Researcher: The target is the bacterial ATP synthase epsilon chain: MAEAKKTIHLELITPSEIAIHRDVYSIIAPGIDGYLGILPGHTNLITSLKPGKLILKFGEEEKVLRIGSGYLEVTPAQVILLTEFVKVSEEEREEMEKWAIEYEPHE

The starting antibody Fv, numbered sequentially along each chain, is: VH: QVQLVQSGAEVKKPGASVKVSCKGSGYIFSNSLMHWVRQAPGQRLEWIGEINTQFGRTKYNQKFKGRVTLTVDISASTAYMELSSLRSEDTAVYYCARLELRRLELIWGQGTLVTVSS VL: DVVMTQSPLSLPVTPGEPASISCRSSQSILEGDGFNFLNWYLQKPGQSPQLLIYGISKRASGVPDRFSGSGSGTDFTLKISRVEAEDVGVYYCMQFTLDGITFGQGTKVEIK

Folding the sequences together gives this model.
Amino acid sequence: MAEAKKTIHLELITPSEIAIHRDVYSIIAPGIDGYLGILPGHTNLITSLKPGKLILKFGEEEKVLRIGSGYLEVTPAQVILLTEFVKVSEEEREEMEKWAIEYEPHE
Amino acid sequence: QVQLVQSGAEVKKPGASVKVSCKGSGYIFSNSLMHWVRQAPGQRLEWIGEINTQFGRTKYNQKFKGRVTLTVDISASTAYMELSSLRSEDTAVYYCARLELRRLELIWGQGTLVTVSS
Amino acid sequence: DVVMTQSPLSLPVTPGEPASISCRSSQSILEGDGFNFLNWYLQKPGQSPQLLIYGISKRASGVPDRFSGSGSGTDFTLKISRVEAEDVGVYYCMQFTLDGITFGQGTKVEIK
């Protein structure tokens, strides 16, 4: 019986109309001082990102996205990742569009 | 709610220095990017620099490099901007502003008037 | 160094008329090569700047739908379909880059 695994809420934001609002198990991001690994319970952090790979884990799946420069903010409630662009294959584009939902925060 | 409260107006002579404070509340101060922007009377907004309040890493507008120093005191939840070798053209309202990343939105303090006159 | 140039710098209007403000970046904000977050701020007399439009075309919360933004590359436009008295103030375009923030010169909108 698998133990319930903690997640982090990711908000991936680009200037385009695609915004990703997903719970993930981990985030690996290209920080300006080297790659960063974000797990649930990570301490607060804000940093700049350089172009590179963004690696997201979802249960058994792992997705690798190419991102531009940007910013990463980690808080107890969520991770906000703002980037210039996201480059994906055509297959990944379909998957990302399923992830890109209209987010309307519950109050 | 997020609030940024700045120190009061200052009158300085040319050649002096000024240090403006900006106290933040309503958010995690040590996890933010604090920007400083000024506006001379009747002039455009002008970016001065940015400080990462967690690590103290700074970026400066090249125009001010060498004259401006940004610092933080995390225990006081306060950021500081010090501008040295003041000139009359440094007369302006100086703003601190916290960057909110979702929209790249600046949340502004009330401003601090610095007047440089002989 | 990115320079943002606004036009016009002064815009007297009659209430009820449309208004249009342009903003040009000295370097292309290319899709995939830089930040494409171009924001518009309104600074009303005696106040700090307030966000009006973010991400080129998205209205901030509480902003009336008479305000719209558009553009791409180096050329961006803010339109007010029907100017109201409360719309007076100075409008700024703003861009984030890796090297910092750049503002336009401002466009002063006043009632004739």

Modeller: All structures and binding changes here are computed predictions, unconfirmed by measurement.

Researcher: Would I regret ordering light-chain F35T?

Modeller: No, predicted binding improves, and this becomes the incumbent. The phenylalanine lies against target Gly70, Tyr71 and Glu84, whereas threonine only grazes Pro15 and Glu84. The contacts don't explain the gain, though a bulky ring may fit poorly here.

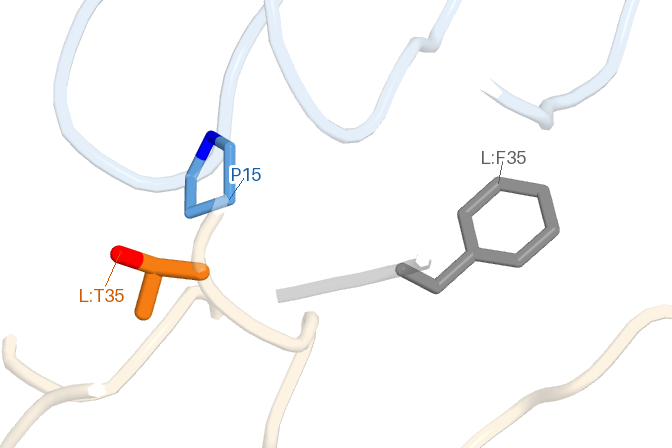
Light-chain F35T near target Pro15, with the old binder overlaid on the new pose, the old side chain gray, the new orange and the target blue. Dashes in these pictures mark polar contacts in a single prediction; the text goes by what most predictions agree on, which may be fewer bonds.

Researcher: Light-chain I29L/N36R/F37P would impair recognition. True?

Modeller: True, as modelled. Light-chain Leu29 still meets target Glu84, and the new arginine forms a salt bridge there. But light-chain Phe37 covers target Thr14, Pro15, Leu82, Thr83 and Glu84, while proline reaches only Pro15. That loss plausibly outweighs the bridge.

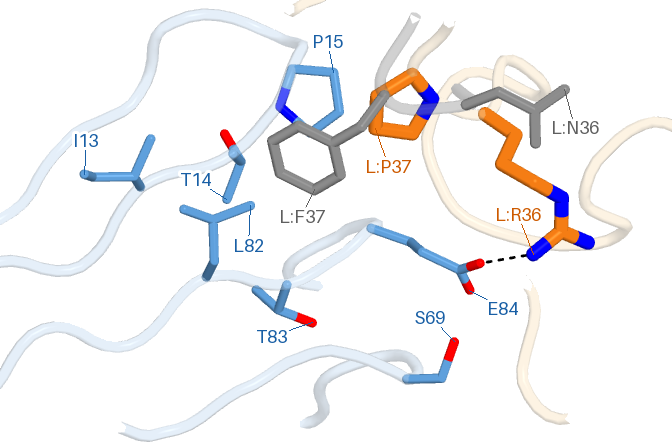
Light-chain N36R/F37P with target Thr14, Pro15, Leu82 and Glu84.

Researcher: Does heavy-chain L33M/F55Y/R102E match, exceed or fall short of the incumbent?

Modeller: It is predicted to fall far short, and cannot be placed reliably on the target. The original leucine contacts target Ile46 and Tyr71, the phenylalanine Leu45, and the arginine Glu11. Reversing that salt bridge's positive charge could cause repulsion, but no mutation is isolated.

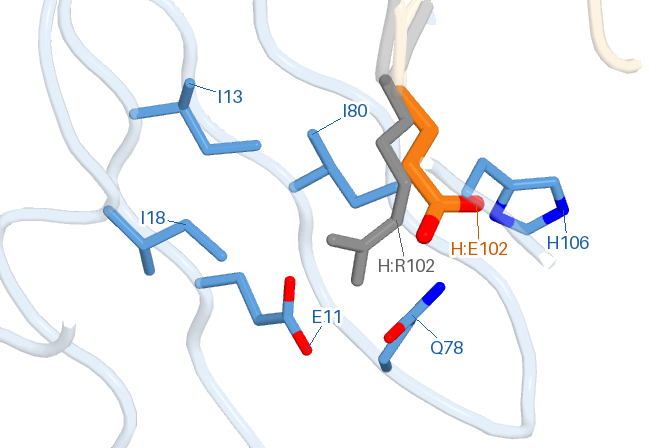
Heavy-chain R102E overlaid on the earlier pose, near target Glu11, Ile13, Gln78 and Ile80.

Researcher: Is light-chain E31D/F37I/Y54T beneficial, detrimental or neutral?

Modeller: Detrimental, by prediction. Aspartate preserves the salt bridge to target Arg66, and threonine gives up only faint contacts around target Tyr103. Isoleucine keeps just Glu84 of the target patch under light-chain Phe37, so losing that ring is again the likeliest cause.

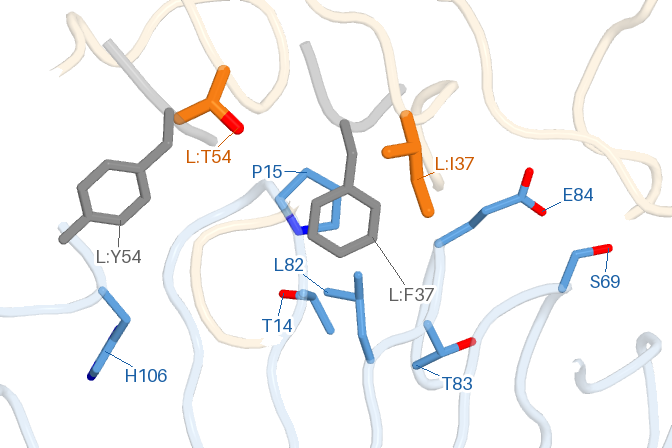
Light-chain F37I/Y54T with target Pro15, Leu82, Glu84 and His106.

Researcher: Which way does heavy-chain L104E with light-chain S61T push binding?

Modeller: Downward, in the model. Glutamate keeps the leucine's contact with target Leu82 but loses Tyr71, while the light-chain mutation removes a marginal touch on target His106. Placing a charge against a hydrophobic patch is probably costly.

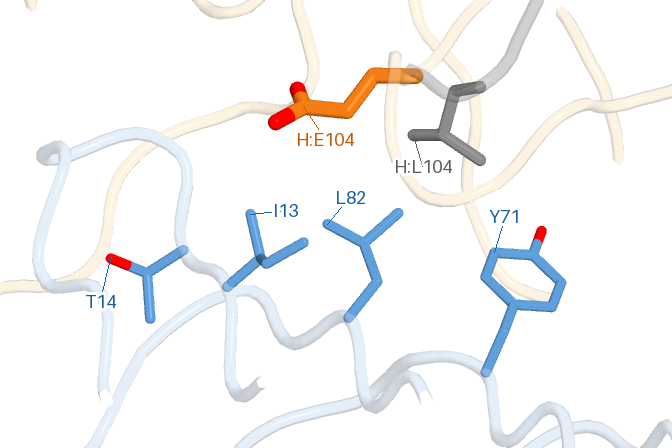
Heavy-chain L104E with target Ile13, Thr14, Tyr71 and Leu82.

Researcher: Would I regret ordering light-chain E31S/T35A?

Modeller: Not really; predicted binding is about the same, and the incumbent stays. Serine loses the salt bridge to target Arg66 and the contact with Phe85, while alanine settles against target Pro15. Either the bridge matters little or gains elsewhere offset it.

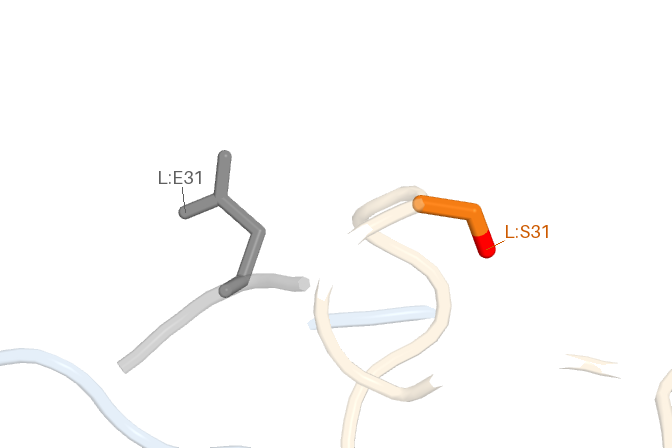
Light-chain E31S, with the old binder overlaid on the new pose and no target residue close enough to draw.

Researcher: Heavy-chain R57P would impair recognition. True?

Modeller: Not true; modelled recognition stays about steady. The salt bridge to target Asp33 disappears, while heavy-chain Glu50 gains a hydrogen bond to target Tyr71. Salt bridges often contribute little when water competes for the charges.

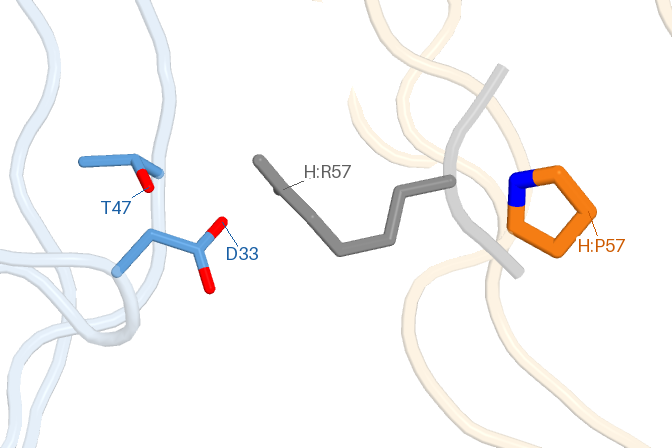
Heavy-chain R57P with target Asp33 and Thr47.

Researcher: Does heavy-chain I28T match, exceed or fall short of the incumbent?

Modeller: It is predicted to roughly match it. Isoleucine only brushes target Asn44 and threonine makes no lasting contact, so little seems at stake.

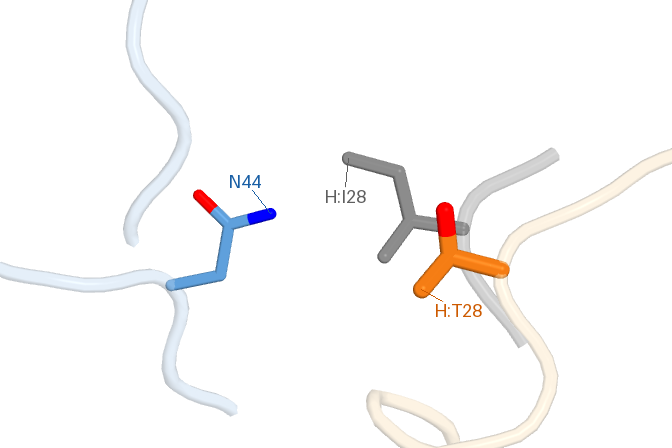
Heavy-chain I28T beside target Asn44.

Researcher: Choose a label for heavy-chain I28T/N31D: beneficial, detrimental or neutral.

Modeller: Detrimental, as computed. Since I28T alone is neutral, N31D is implicated. Heavy-chain Asn31 hydrogen-bonds to the backbone of target Leu45 and Ile46, whereas aspartate bonds to Asn44 instead. Unlike an amide, a carboxylate cannot donate hydrogen bonds, which probably spoils the backbone pairing.

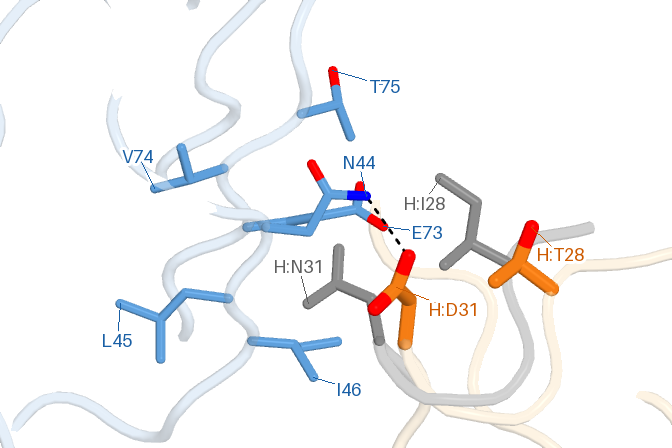
Heavy-chain I28T/N31D with target Asn44, Leu45, Ile46 and Val74.

Researcher: In which direction does heavy-chain R57N push binding?

Modeller: Nowhere much, by prediction. Like proline, asparagine loses the bridge to target Asp33 and makes no stable contact, suggesting again that the bridge is dispensable. The incumbent still carries only light-chain F35T.

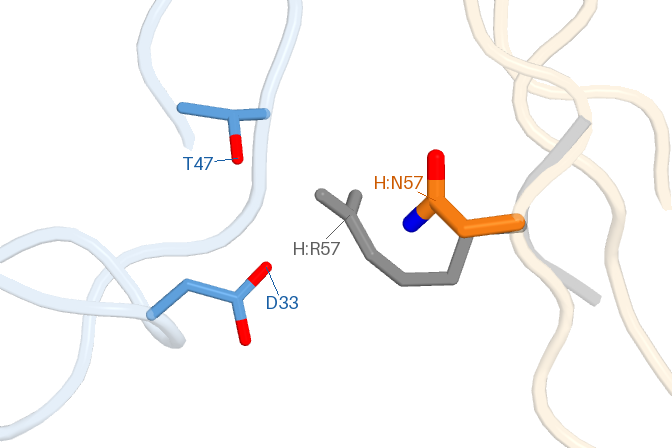
Heavy-chain R57N with target Asp33 and Thr47.

Researcher: Would I regret ordering heavy-chain L104A with light-chain F96L?

Modeller: No, predicted binding improves greatly, and both mutations enter the incumbent. Alanine gives up target Tyr71 and Leu82; light-chain Leu96 grazes both, where phenylalanine grazes only Tyr71. Heavy-chain Glu50 gains a hydrogen bond to target Tyr71, and heavy-chain Asn31 and Gln54 gain packing against target Ile46 and Leu45, respectively. Smaller side chains may let the loops seat better, but neither mutation can be credited alone.

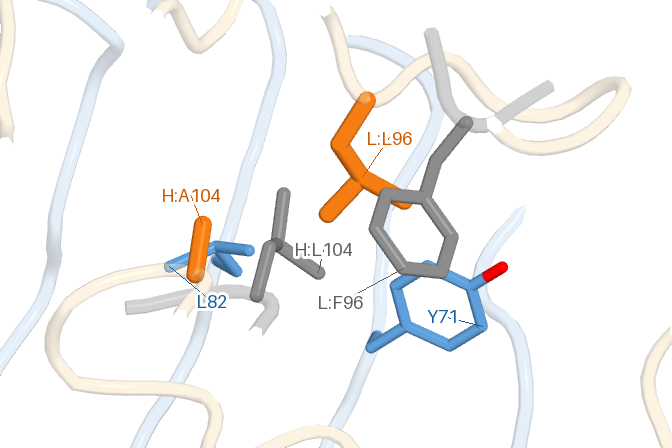
Heavy-chain L104A and light-chain F96L with target Tyr71 and Leu82.

Researcher: Light-chain L96F/L98Y would impair recognition. True?

Modeller: True, and the predicted loss is large. The restored phenylalanine presses on target Tyr71 and Leu82, which leucine only skims. Light-chain Tyr98, like the leucine it replaces, contacts just target Ser69. Crowding is possible, but the contacts don't explain so large a drop.

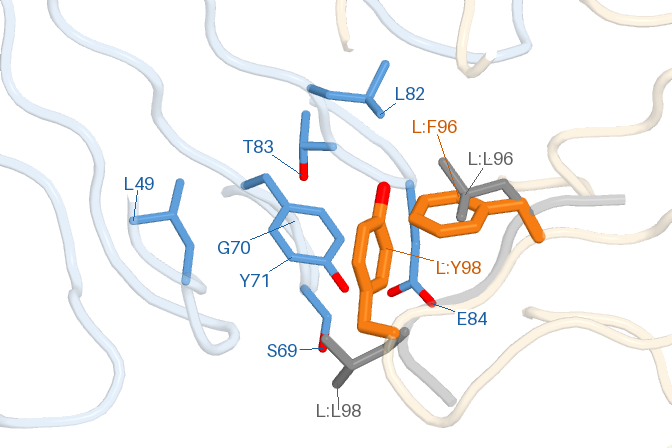
Light-chain L96F/L98Y with target Ser69, Tyr71 and Leu82.

Researcher: Does heavy-chain F55N with light-chain I29L/L98F match, exceed or fall short of the incumbent?

Modeller: It is predicted to exceed it, and all three mutations are carried forward. Light-chain Phe98 extends beyond target Ser69 to Gly70, Tyr71, Leu82, Thr83 and Glu84. Light-chain Leu29 gains target Glu84, while heavy-chain Asn55 lets go of target Leu45. A flat ring lying across these strands is a plausible source of the gain, though the trial doesn't isolate it.

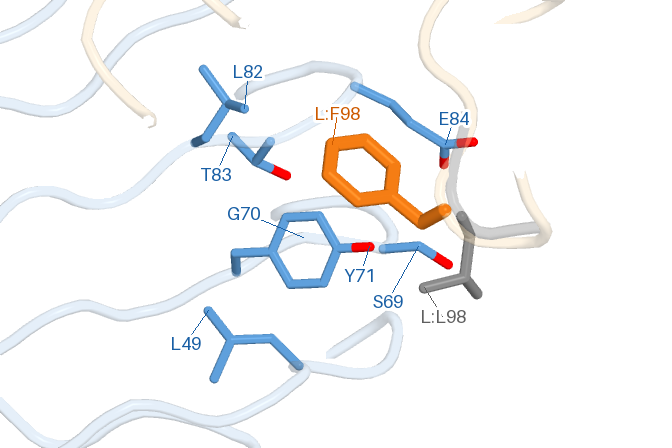
Light-chain L98F with target Ser69, Gly70, Tyr71, Leu82 and Glu84.

Researcher: Is heavy-chain N52Y with light-chain D33A/F37I beneficial, detrimental or neutral?

Modeller: Strongly detrimental, in the model. Tyrosine trades a hydrogen bond to the backbone of target Ile46 for nearby packing and a bond to Ser48. Alanine loses a hydrogen bond to target Ser16, and isoleucine retains only target Pro15 and Leu82. Heavy-chain Glu50 also leaves target Tyr71. Any of these could contribute.

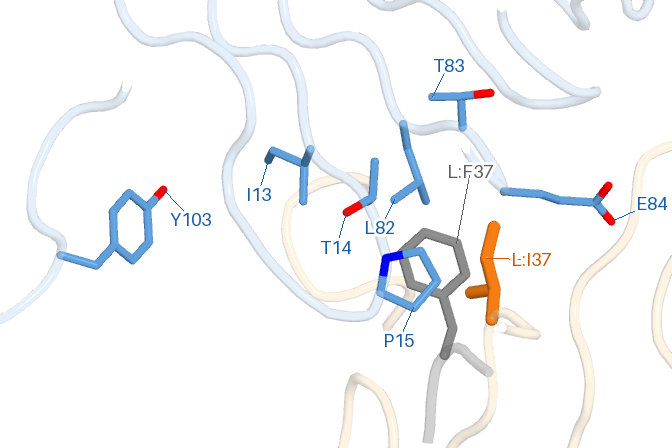
Light-chain F37I with target Ile13, Thr14, Pro15, Leu82 and Thr83.

Researcher: Which way does light-chain T35F push binding?

Modeller: Downward, by prediction. Phenylalanine rests more fully on target Pro15, but light-chain Leu29 loses target Glu84, light-chain Glu31 loses target Arg66, and heavy-chain Arg102 loses target Ile80. The ring may disturb how the loops sit, consistent with the first trial.

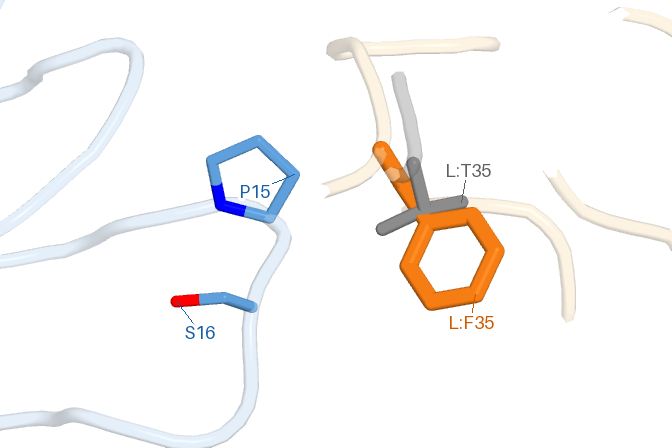
Light-chain T35F with target Pro15 and Ser16.

Researcher: Would I regret ordering heavy-chain E50R with light-chain F37W?

Modeller: Probably; predicted binding gets far worse. Arginine keeps a hydrogen bond to target Tyr71 and adds one to Ser48, but loses the Tyr71 packing, and heavy-chain Lys59 loses its bond to target Ser48. Tryptophan keeps most of phenylalanine's contacts, dropping target Thr83. The reversed charge, the larger ring or both could be responsible.

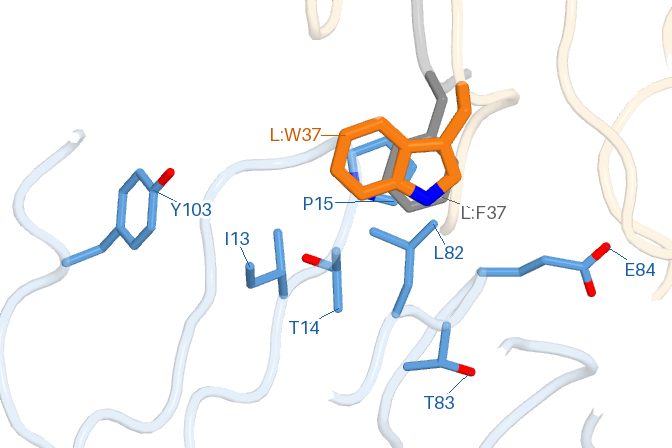
Light-chain F37W with target Ile13, Pro15, Leu82 and Thr83.

Researcher: Heavy-chain Q54N would impair recognition. True?

Modeller: Not true; computed recognition is about unchanged, and the incumbent stays. The shorter amide loses hydrogen bonds to the backbone of target Asn44 and Ile46 but still rests against Ile46, so those bonds apparently add little.

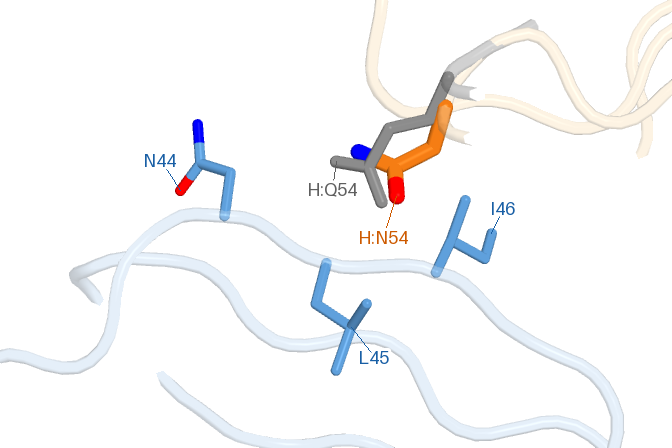
Heavy-chain Q54N with target Asn44, Leu45 and Ile46.

Researcher: Which design is best overall?

Modeller: The one carrying heavy-chain F55N/L104A and light-chain I29L/F35T/F96L/L98F. It is predicted to bind far better than the start, with a confidently modelled interface. Its sequence is: VH: QVQLVQSGAEVKKPGASVKVSCKGSGYIFSNSLMHWVRQAPGQRLEWIGEINTQNGRTKYNQKFKGRVTLTVDISASTAYMELSSLRSEDTAVYYCARLELRRAELIWGQGTLVTVSS VL: DVVMTQSPLSLPVTPGEPASISCRSSQSLLEGDGTNFLNWYLQKPGQSPQLLIYGISKRASGVPDRFSGSGSGTDFTLKISRVEAEDVGVYYCMQLTFDGITFGQGTKVEIK

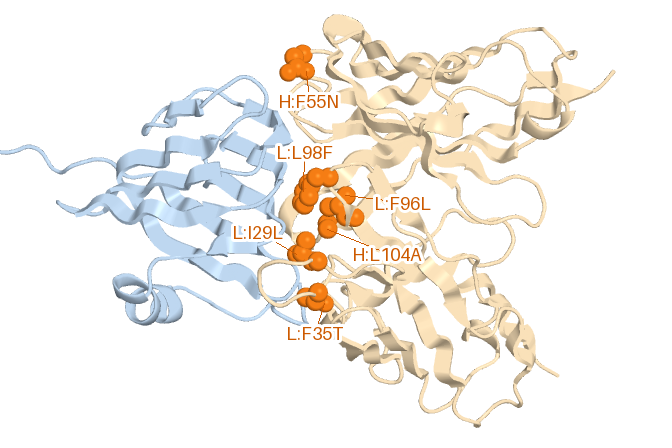
The final complex, with the target pale blue, the binder pale orange and side chains differing from the start as orange spheres.

Researcher: What does this target want from a binder?

Modeller: The predictions favor hydrophobic cover over target Tyr71, Leu82 and Pro15. Light-chain Phe37 and Phe98 supply broad, flat rings, while heavy-chain Leu33, Leu99 and Leu101 gather around target Tyr71. Nearby, smaller residues are preferred: light-chain Thr35, and heavy-chain Ala104 paired with light-chain Leu96.

Among polar contacts, the best supported is the amide of heavy-chain Asn31 against the target backbone. The favored design also keeps heavy-chain Asn52, Glu50 and Arg102, facing target Ile46, Tyr71 and Glu11, respectively, though these are tested only in combinations. Heavy-chain positions 28, 54 and 57 tolerate the mutations tried.

The predictions disfavor aspartate at heavy-chain 31 and phenylalanine at light-chain 35. With less certainty about the individual cause, they also argue against replacing light-chain Phe37, putting an acid at heavy-chain 104, or reversing the charge at heavy-chain 50 or 102.